Biochemist: The target is the QsdR TetR regulatory C-terminal domain-containing protein from Actinomycetes.

Target sequence: MSATPADAYAAATRTYLAGQRLDMRQLAGELGVSRNTLYRWTGGRERLIQDVAWALSDAVIADIWSRTARRRGSSRLLEALRQYVVTIVESSALQSFVRNETQTALRLLTSRGPFQDRLVDRVRSLIDEEAARGDWRPRSDTGVLAYGIVRLIEGFVYNDATLQDDPAVDDALAVIRLLLT

Starting nanobody, numbered sequentially along the chain rather than by an antibody scheme: QVQLQESGGGLVQAGGSLRLSCATSTHISSNFPMAWFRQAPGKEREFVAVLINPIDFTDYANSVKNRFTISRDNAKNTVYLQMNSLKPEDTAVYYCAADSFRLDVYDPNSYDNWGQGTQVTVSS

The predicted pose of the binder on its target:
């Protein structure tokens, strides 16, 4: 039976969640397809990793957002961001990726590109949604605010927290609180 | 704070089928990820199957791959485990689990919420 692009994404997701390095030759072999077919389906190794990481992050954010709906205004946003940051800091999959492929991980997850742009857009949408409920308003442009929040998370989570046991989560949230209040 | 309730266990002969259900107290799209684990007497809980909402990612332990299927019904807030071609070694208490915030989906210690379990017994 022939594999599909969905099979490639599922296999890459399994590899990522298991904390293993994604090997495109091995993946193509497991699927019974040529490497050219796999690259055509996915856009290549780095794009496949970005898509997997984004799909998981987006799913985590959606879950957290649904669970925080009883909160209002900046309190909801702060709690959602806190839970998101804790989730990514404690993820063994992300820890393995950052530890084993540090340069690639920082480039794909914390630099201008598809992952950061999607995360900024997602955070902006949360800010806009909460402001529309009427109890709270952002003090500045929501695009700028979302970008600032994402950059703070990147700085405190990927560059500082990956230096072992010093969690910067409370510090990041303290600054984010100032931005949202 | 998700409440989970398993049902559908029982006694079945080898080669038979059972469908386990896990009813949740919250909308399934809020329960990320959801998994089945099992525990045979004298053994530790072992991973059986996982479903990650909303991306509909599924994965299975090698011992049950192609025989078991995890699925969901959002309208009923229920996750299912369809178990086909059952073998005596599938005998265990089956547990439904949910993790609100973590992606360590294969490790039973990462799950915050557990059902009470349902016994599955496969006779020769």
């Amino acid at each position: 039976m022939s594999a599909t692009p969905a099979d490639a994404y599922a296999a890459a997701t399994r590899t990522y969640l298991a904390g293993q390095r994604l090997d495109m030759r091995q993946l193509a072999g497991e699927l019974g397809v040529s490497r050219n077919t796999l690259y055509r389906w996915t856009g290549g190794r780095e794009r496949l990793i970005q898509d997997v990481a984004w799909a998981l992050s987006d799913a985590v954010i959606a879950d957290i957002w649904s669970r925080t709906a009883r909160r209002r205004g900046s309190s909801r946003l702060l709690e959602a961001l806190r839970q998101y940051v804790v989730t990514i800091v404690e993820s063994s999959a992300l820890q393995s990726f950052v530890r084993n492929e540090t340069q690639t991980a920082l480039r794909l997850l914390t630099s201008r590109g598809p992952f950061q742009d999607r995360l900024v857009d997602r955070v902006r949408s949360l800010i806009d949604e909460e402001a529309a409920r009427g109890d709270w308003r952002p003090r500045s442009d929501t695009g700028v605010l979302a970008y600032g929040i994402v950059r703070l998370i990147e700085g405190f989570v990927y560059n500082d927290a990956t230096l072992q046991d010093d969690p910067a989560v409370d510090d990041a949230l303290a600054v984010i609180r100032l931005l949202l209040t | 704070q998700v409440q989970l309730q398993e049902s559908g266990g029982g006694l079945v002969q080898a080669g038979g089928s059972l469908r386990l259900s896990c009813a949740t107290s919250t909308h399934i799209s809020s329960n990320f990820p959801m998994a089945w684990f099992r525990q045979a007497p004298g053994k530790e809980r072992e991973f059986v199957a996982v479903l990650i909402n909303p991306i509909d990612f599924t994965d299975y332990a090698n011992s049950v791959k192609n025989r078991f299927t995890i699925s969901r019904d959002n309208a009923k807030n229920t996750v299912y485990l369809q178990m086909n071609s059952l073998k005596p070694e599938d005998t265990a208490v089956y547990y439904c689990a949910a993790d609100s915030f973590r992606l360590d989906v294969y490790d039973p210690n990462s799950y915050d919420n557990w059902g009470q379990g349902t016994q599955v017994t496969v006779s020769s």

Structural biologist: Every structure and binding outcome here is a computer prediction, not a measurement.

Biochemist: What does D59->S do in the nanobody's CDR2?

Structural biologist: The variant ranks lower than the starting design, which remains the baseline. D59 lies against the target's R14 and forms a salt bridge with it. Serine still touches the arginine but has no charge to pair with it, which probably explains the drop.

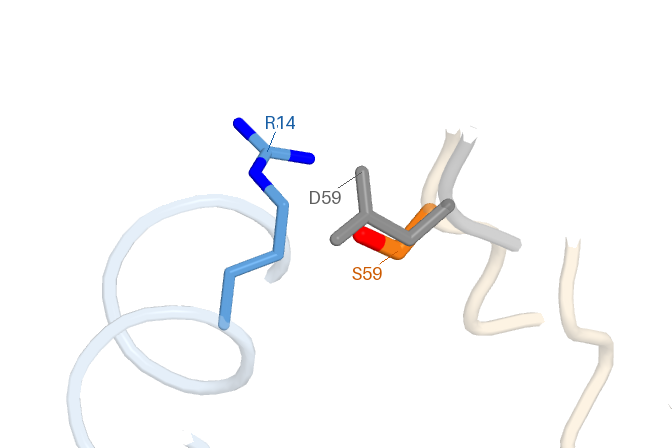
D59->S beside target R14, with the old side chain in gray, the new one in orange and the target residue in blue. Only one of the repeated predictions is pictured each time, with dashes for its possible hydrogen bonds; the description keeps to bonds found in a majority of the models.

Biochemist: What about Y106->Q in CDR3?

Structural biologist: Computed binding goes down sharply. The tyrosine rests on L17, in a target helix, and with glutamine the nanobody has no reliable predicted placement. A flexible polar side chain is likely a poor substitute for a ring covering a leucine.

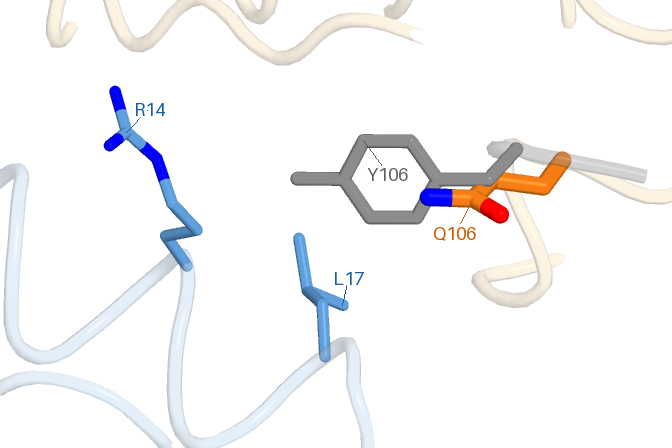
Y106->Q, shown with target R14 and L17.

Biochemist: How does F57->E in CDR2 fare?

Structural biologist: It is expected to reduce affinity greatly. F57 spreads across target A10, T13, R14 and L17, whereas the glutamate variant cannot be docked with confidence. An acid might seem a good partner for R14, but this helical patch appears to need a broad nonpolar surface.

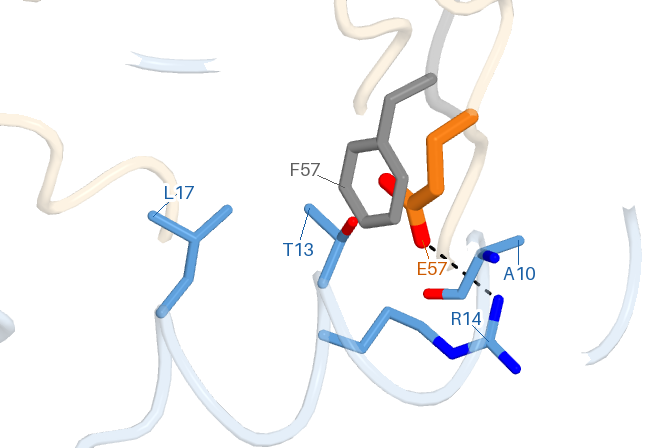
F57->E, with target A10, T13, R14 and L17.

Biochemist: And F101->T in CDR3?

Structural biologist: It ranks about the same, so F101 stays. Threonine gives up the ring's contact with target Q83 but keeps the hydrogen bond from its own backbone to target T87. Binder S100 and L103 also lose some packing, yet the ring seems dispensable in this baseline.

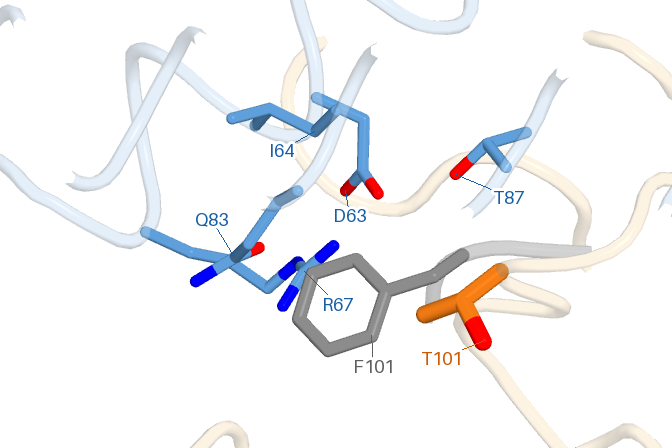
F101->T among target D63, I64, R67, Q83 and T87.

Biochemist: What happens with P54->S in CDR2?

Structural biologist: Computed binding goes up, and this becomes the baseline. Proline sits against target A59, which serine only grazes. Elsewhere, binder R102 gains packing against target E90, binder S100 leaves target R67, and binder D99 approaches the similarly charged target D63. These contacts don't clearly explain the gain, though removing proline may let the loop settle more comfortably.

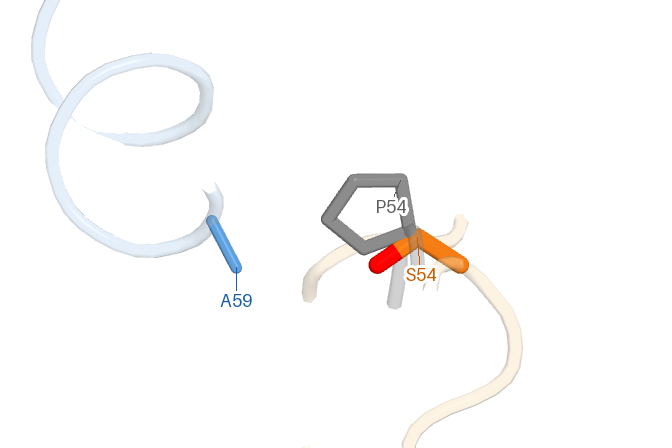
P54->S next to target A59.

Biochemist: With S54 in place, what does D104->E do in CDR3?

Structural biologist: That variant ranks far lower. The aspartate nestles against target S92, hydrogen bonding to both its backbone and its side chain. With glutamate, no dependable binding arrangement emerges. The charge is unchanged, so the extra length is the likely problem.

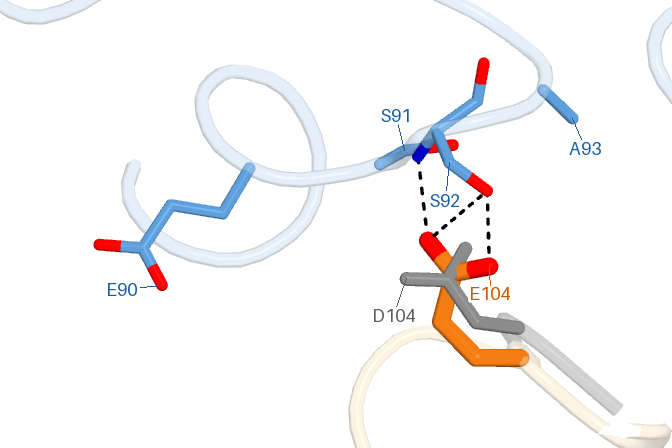
D104->E, with target E90, S91, S92 and A93.

Biochemist: Suppose D104->N is paired with its neighbor V105->Y?

Structural biologist: The pair is expected to reduce affinity substantially. Asparagine preserves the hydrogen bonds to target S92 but loses the packing there, while tyrosine leans on target L17, which valine hardly reaches. The missing charge or the added bulk could be responsible, and this variant cannot separate them.

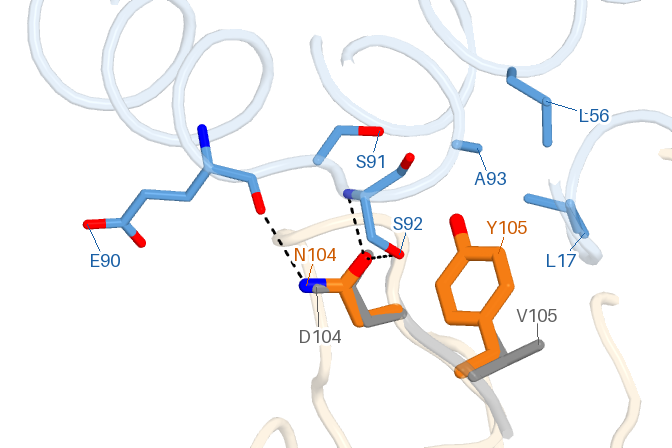
D104->N and V105->Y, with target residues including L17, S91 and S92.

Biochemist: How about L103->Y with Y106->F, both in CDR3?

Structural biologist: Computed binding goes down. L103 contacts the target's hydrophobic L56 and V60, and tyrosine keeps only V60. At binder position 106, phenylalanine holds on to target L17 and adds A18. A poorer fit at 103 is plausible, but losing the hydroxyl at 106 could also matter.

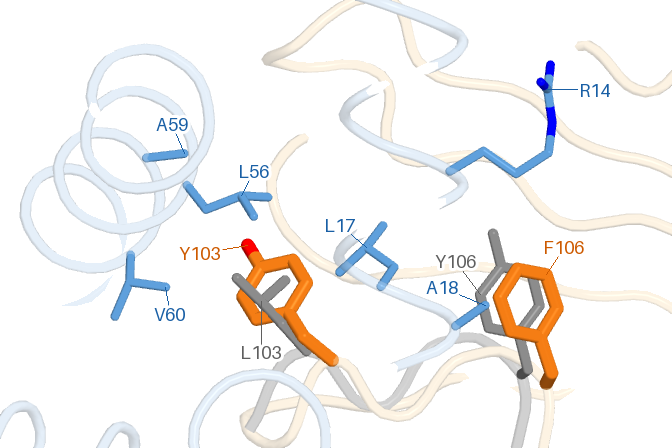
L103->Y and Y106->F, with target residues including L17, A18, L56 and V60.

Biochemist: What comes of R102->Y together with Y106->P in that loop?

Structural biologist: It ranks far below the baseline. The mutations remove R102's salt bridge to target E90 and Y106's ring on target L17, and the complex is too uncertain to read new contacts from. Proline may also distort the loop, but neither mutation can be blamed alone.

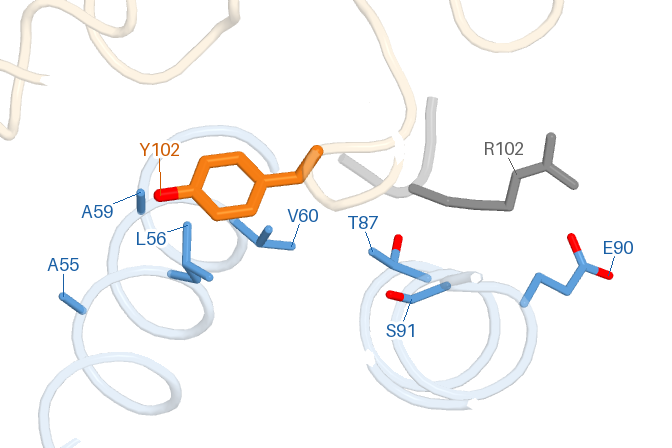
R102->Y, with the variant laid onto the earlier design's pose, near target residues including T87, E90 and S91.

Biochemist: Over in CDR1, what does N31->L do?

Structural biologist: Computed binding is essentially unchanged, and N31 stays. Asparagine touches target A62, while leucine finds no lasting partner. Its binder neighbor F32 trades target R67 for A59 and V60, so the gains and losses may cancel.

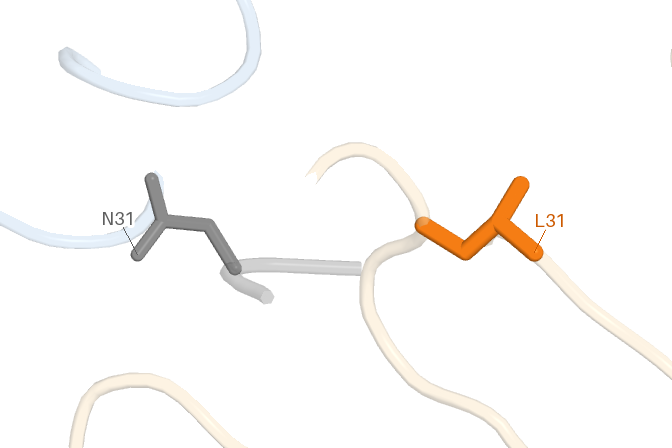
N31->L, with the old binder laid onto the new pose and no target residue close enough to draw.

Biochemist: And S100->R in CDR3?

Structural biologist: This mutation is expected to enhance affinity, and it joins S54 in the baseline. Serine has no consistent target contact at this stage, whereas arginine hydrogen bonds through its backbone to target R67. Binder D99 also moves away from target D63, possibly easing repulsion, although binder R102 loses its salt bridge and packing with target E90. Since two arginines offer no charge attraction, I suspect the benefit comes from repositioning the loop.

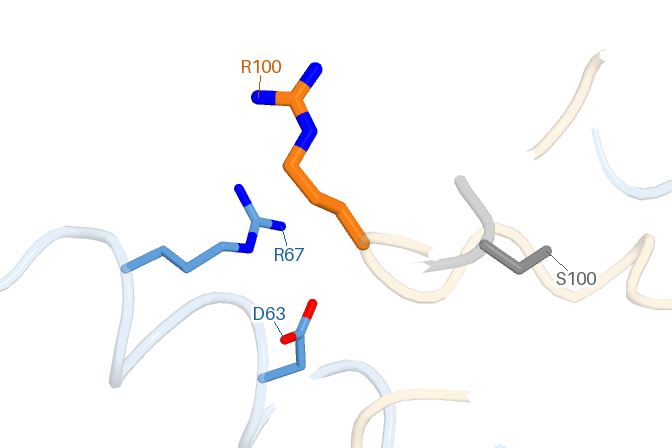
S100->R near target D63 and R67, with the old binder laid onto the new pose.

Biochemist: How does D104->E behave on this baseline?

Structural biologist: It ranks lower, though the drop is less severe than before. Glutamate now keeps aspartate's hydrogen bonds to target S92 and even adds packing there, so the contacts don't account for the loss. Perhaps the longer, more flexible side chain is harder to hold in position.

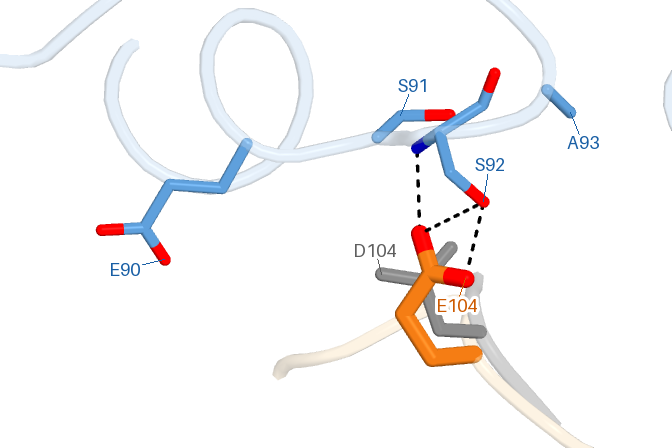
D104->E alongside target E90, S91, S92 and A93.

Biochemist: What about N31->T in CDR1 with I52->V in CDR2?

Structural biologist: Computed binding goes up, and both mutations are carried forward. In the preceding baseline N31 simply touches target D63, while threonine touches it and adds a hydrogen bond, as suits a hydroxyl beside a carboxylate. Neither isoleucine nor valine at 52 steadily engages the target. Binder F101, D104 and Y106 gain contacts with target L56, S91 and A18, respectively, while binder I55 leaves target A55. The new hydrogen bond is an appealing explanation, but V52 could contribute indirectly.

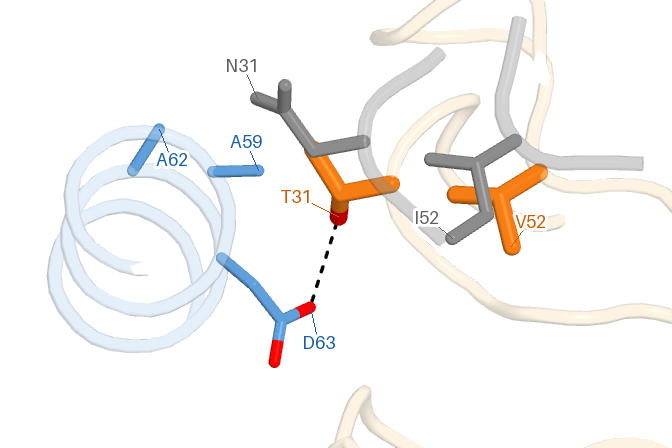
N31->T and I52->V, with target A59, A62 and D63.

Biochemist: Back in CDR3, what does Y106->D do?

Structural biologist: It is expected to reduce affinity by a wide margin. The tyrosine now covers target L17 and A18, and the aspartate variant has no convincing bound position. As with glutamine, the likely cause is replacing a ring with a polar group against nonpolar residues.

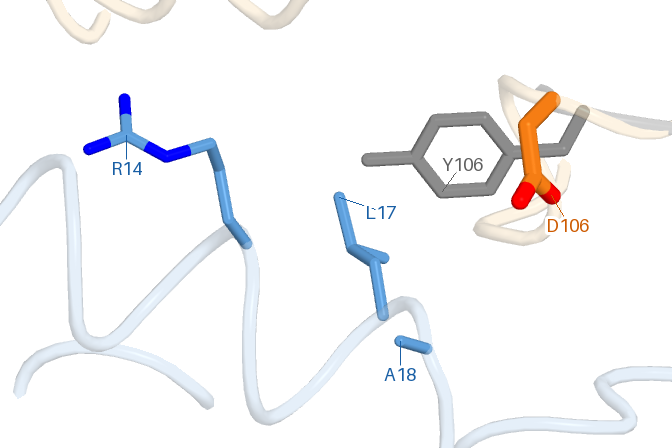
Y106->D, with target R14, L17 and A18.

Biochemist: And D104->E combined with V105->P?

Structural biologist: The combination ranks much lower, so the baseline stands. Glutamate retains the hydrogen bonds to target S92 but loses aspartate's contact with S91. Proline presses on target L17, which valine only brushes, while binder F101, L103 and Y106 lose target A59, T87 and A18, respectively. Glutamate alone is unfavorable on earlier baselines, and proline may compound that by reshaping the loop, though its share is uncertain.

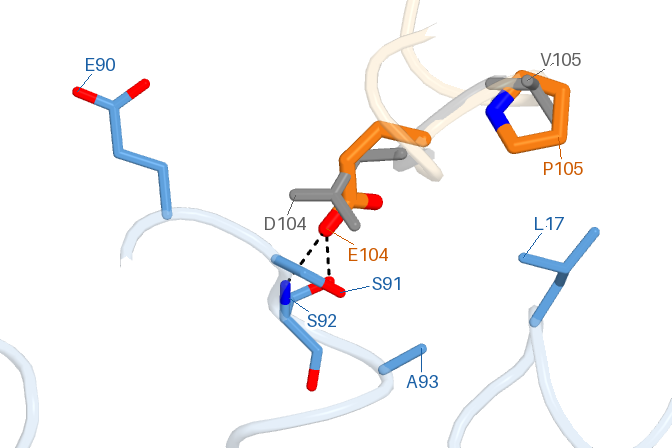
D104->E and V105->P, with target L17 and E90 through A93.

Biochemist: Which design comes out best overall?

Structural biologist: The one carrying N31->T, I52->V, P54->S and S100->R. It ranks far higher than the starting nanobody, and its interface is predicted with confidence.

Its sequence is: QVQLQESGGGLVQAGGSLRLSCATSTHISSTFPMAWFRQAPGKEREFVAVLVNSIDFTDYANSVKNRFTISRDNAKNTVYLQMNSLKPEDTAVYYCAADRFRLDVYDPNSYDNWGQGTQVTVSS

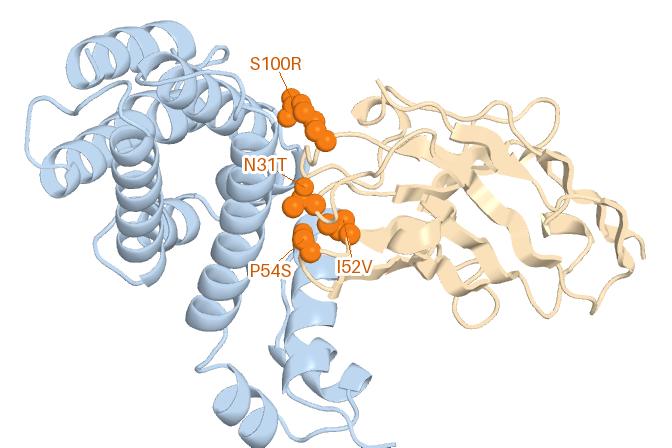
The whole final complex, with the target in pale blue, the binder in pale orange and the side chains that differ from the start as orange spheres.

Biochemist: So what does this target want from a binder?

Structural biologist: The predictions favor nonpolar cover for its helices. Binder F57 lies over target T13, R14 and L17, and binder Y106 over L17 and A18, and both positions appear to need a ring. Binder F101 and L103 cover the patch around target L56 and V60. Leucine is the best-supported choice at 103, while 101 tolerates threonine, at least in the starting design.

Around that core, they favor short polar side chains: binder D59 pairing with target R14, binder D104 hydrogen bonding to target S92, and binder T31, introduced together with V52, hydrogen bonding to target D63. They also prefer serine to proline at binder position 54, and arginine to serine at 100, even though that arginine ends up against the target's positively charged R67.

The changes to avoid in the binder, on these predictions, are polar or acidic replacements for the rings at 57 and 106, loss of the acid at 59, and lengthening of the acid at 104, even when its hydrogen bonds survive.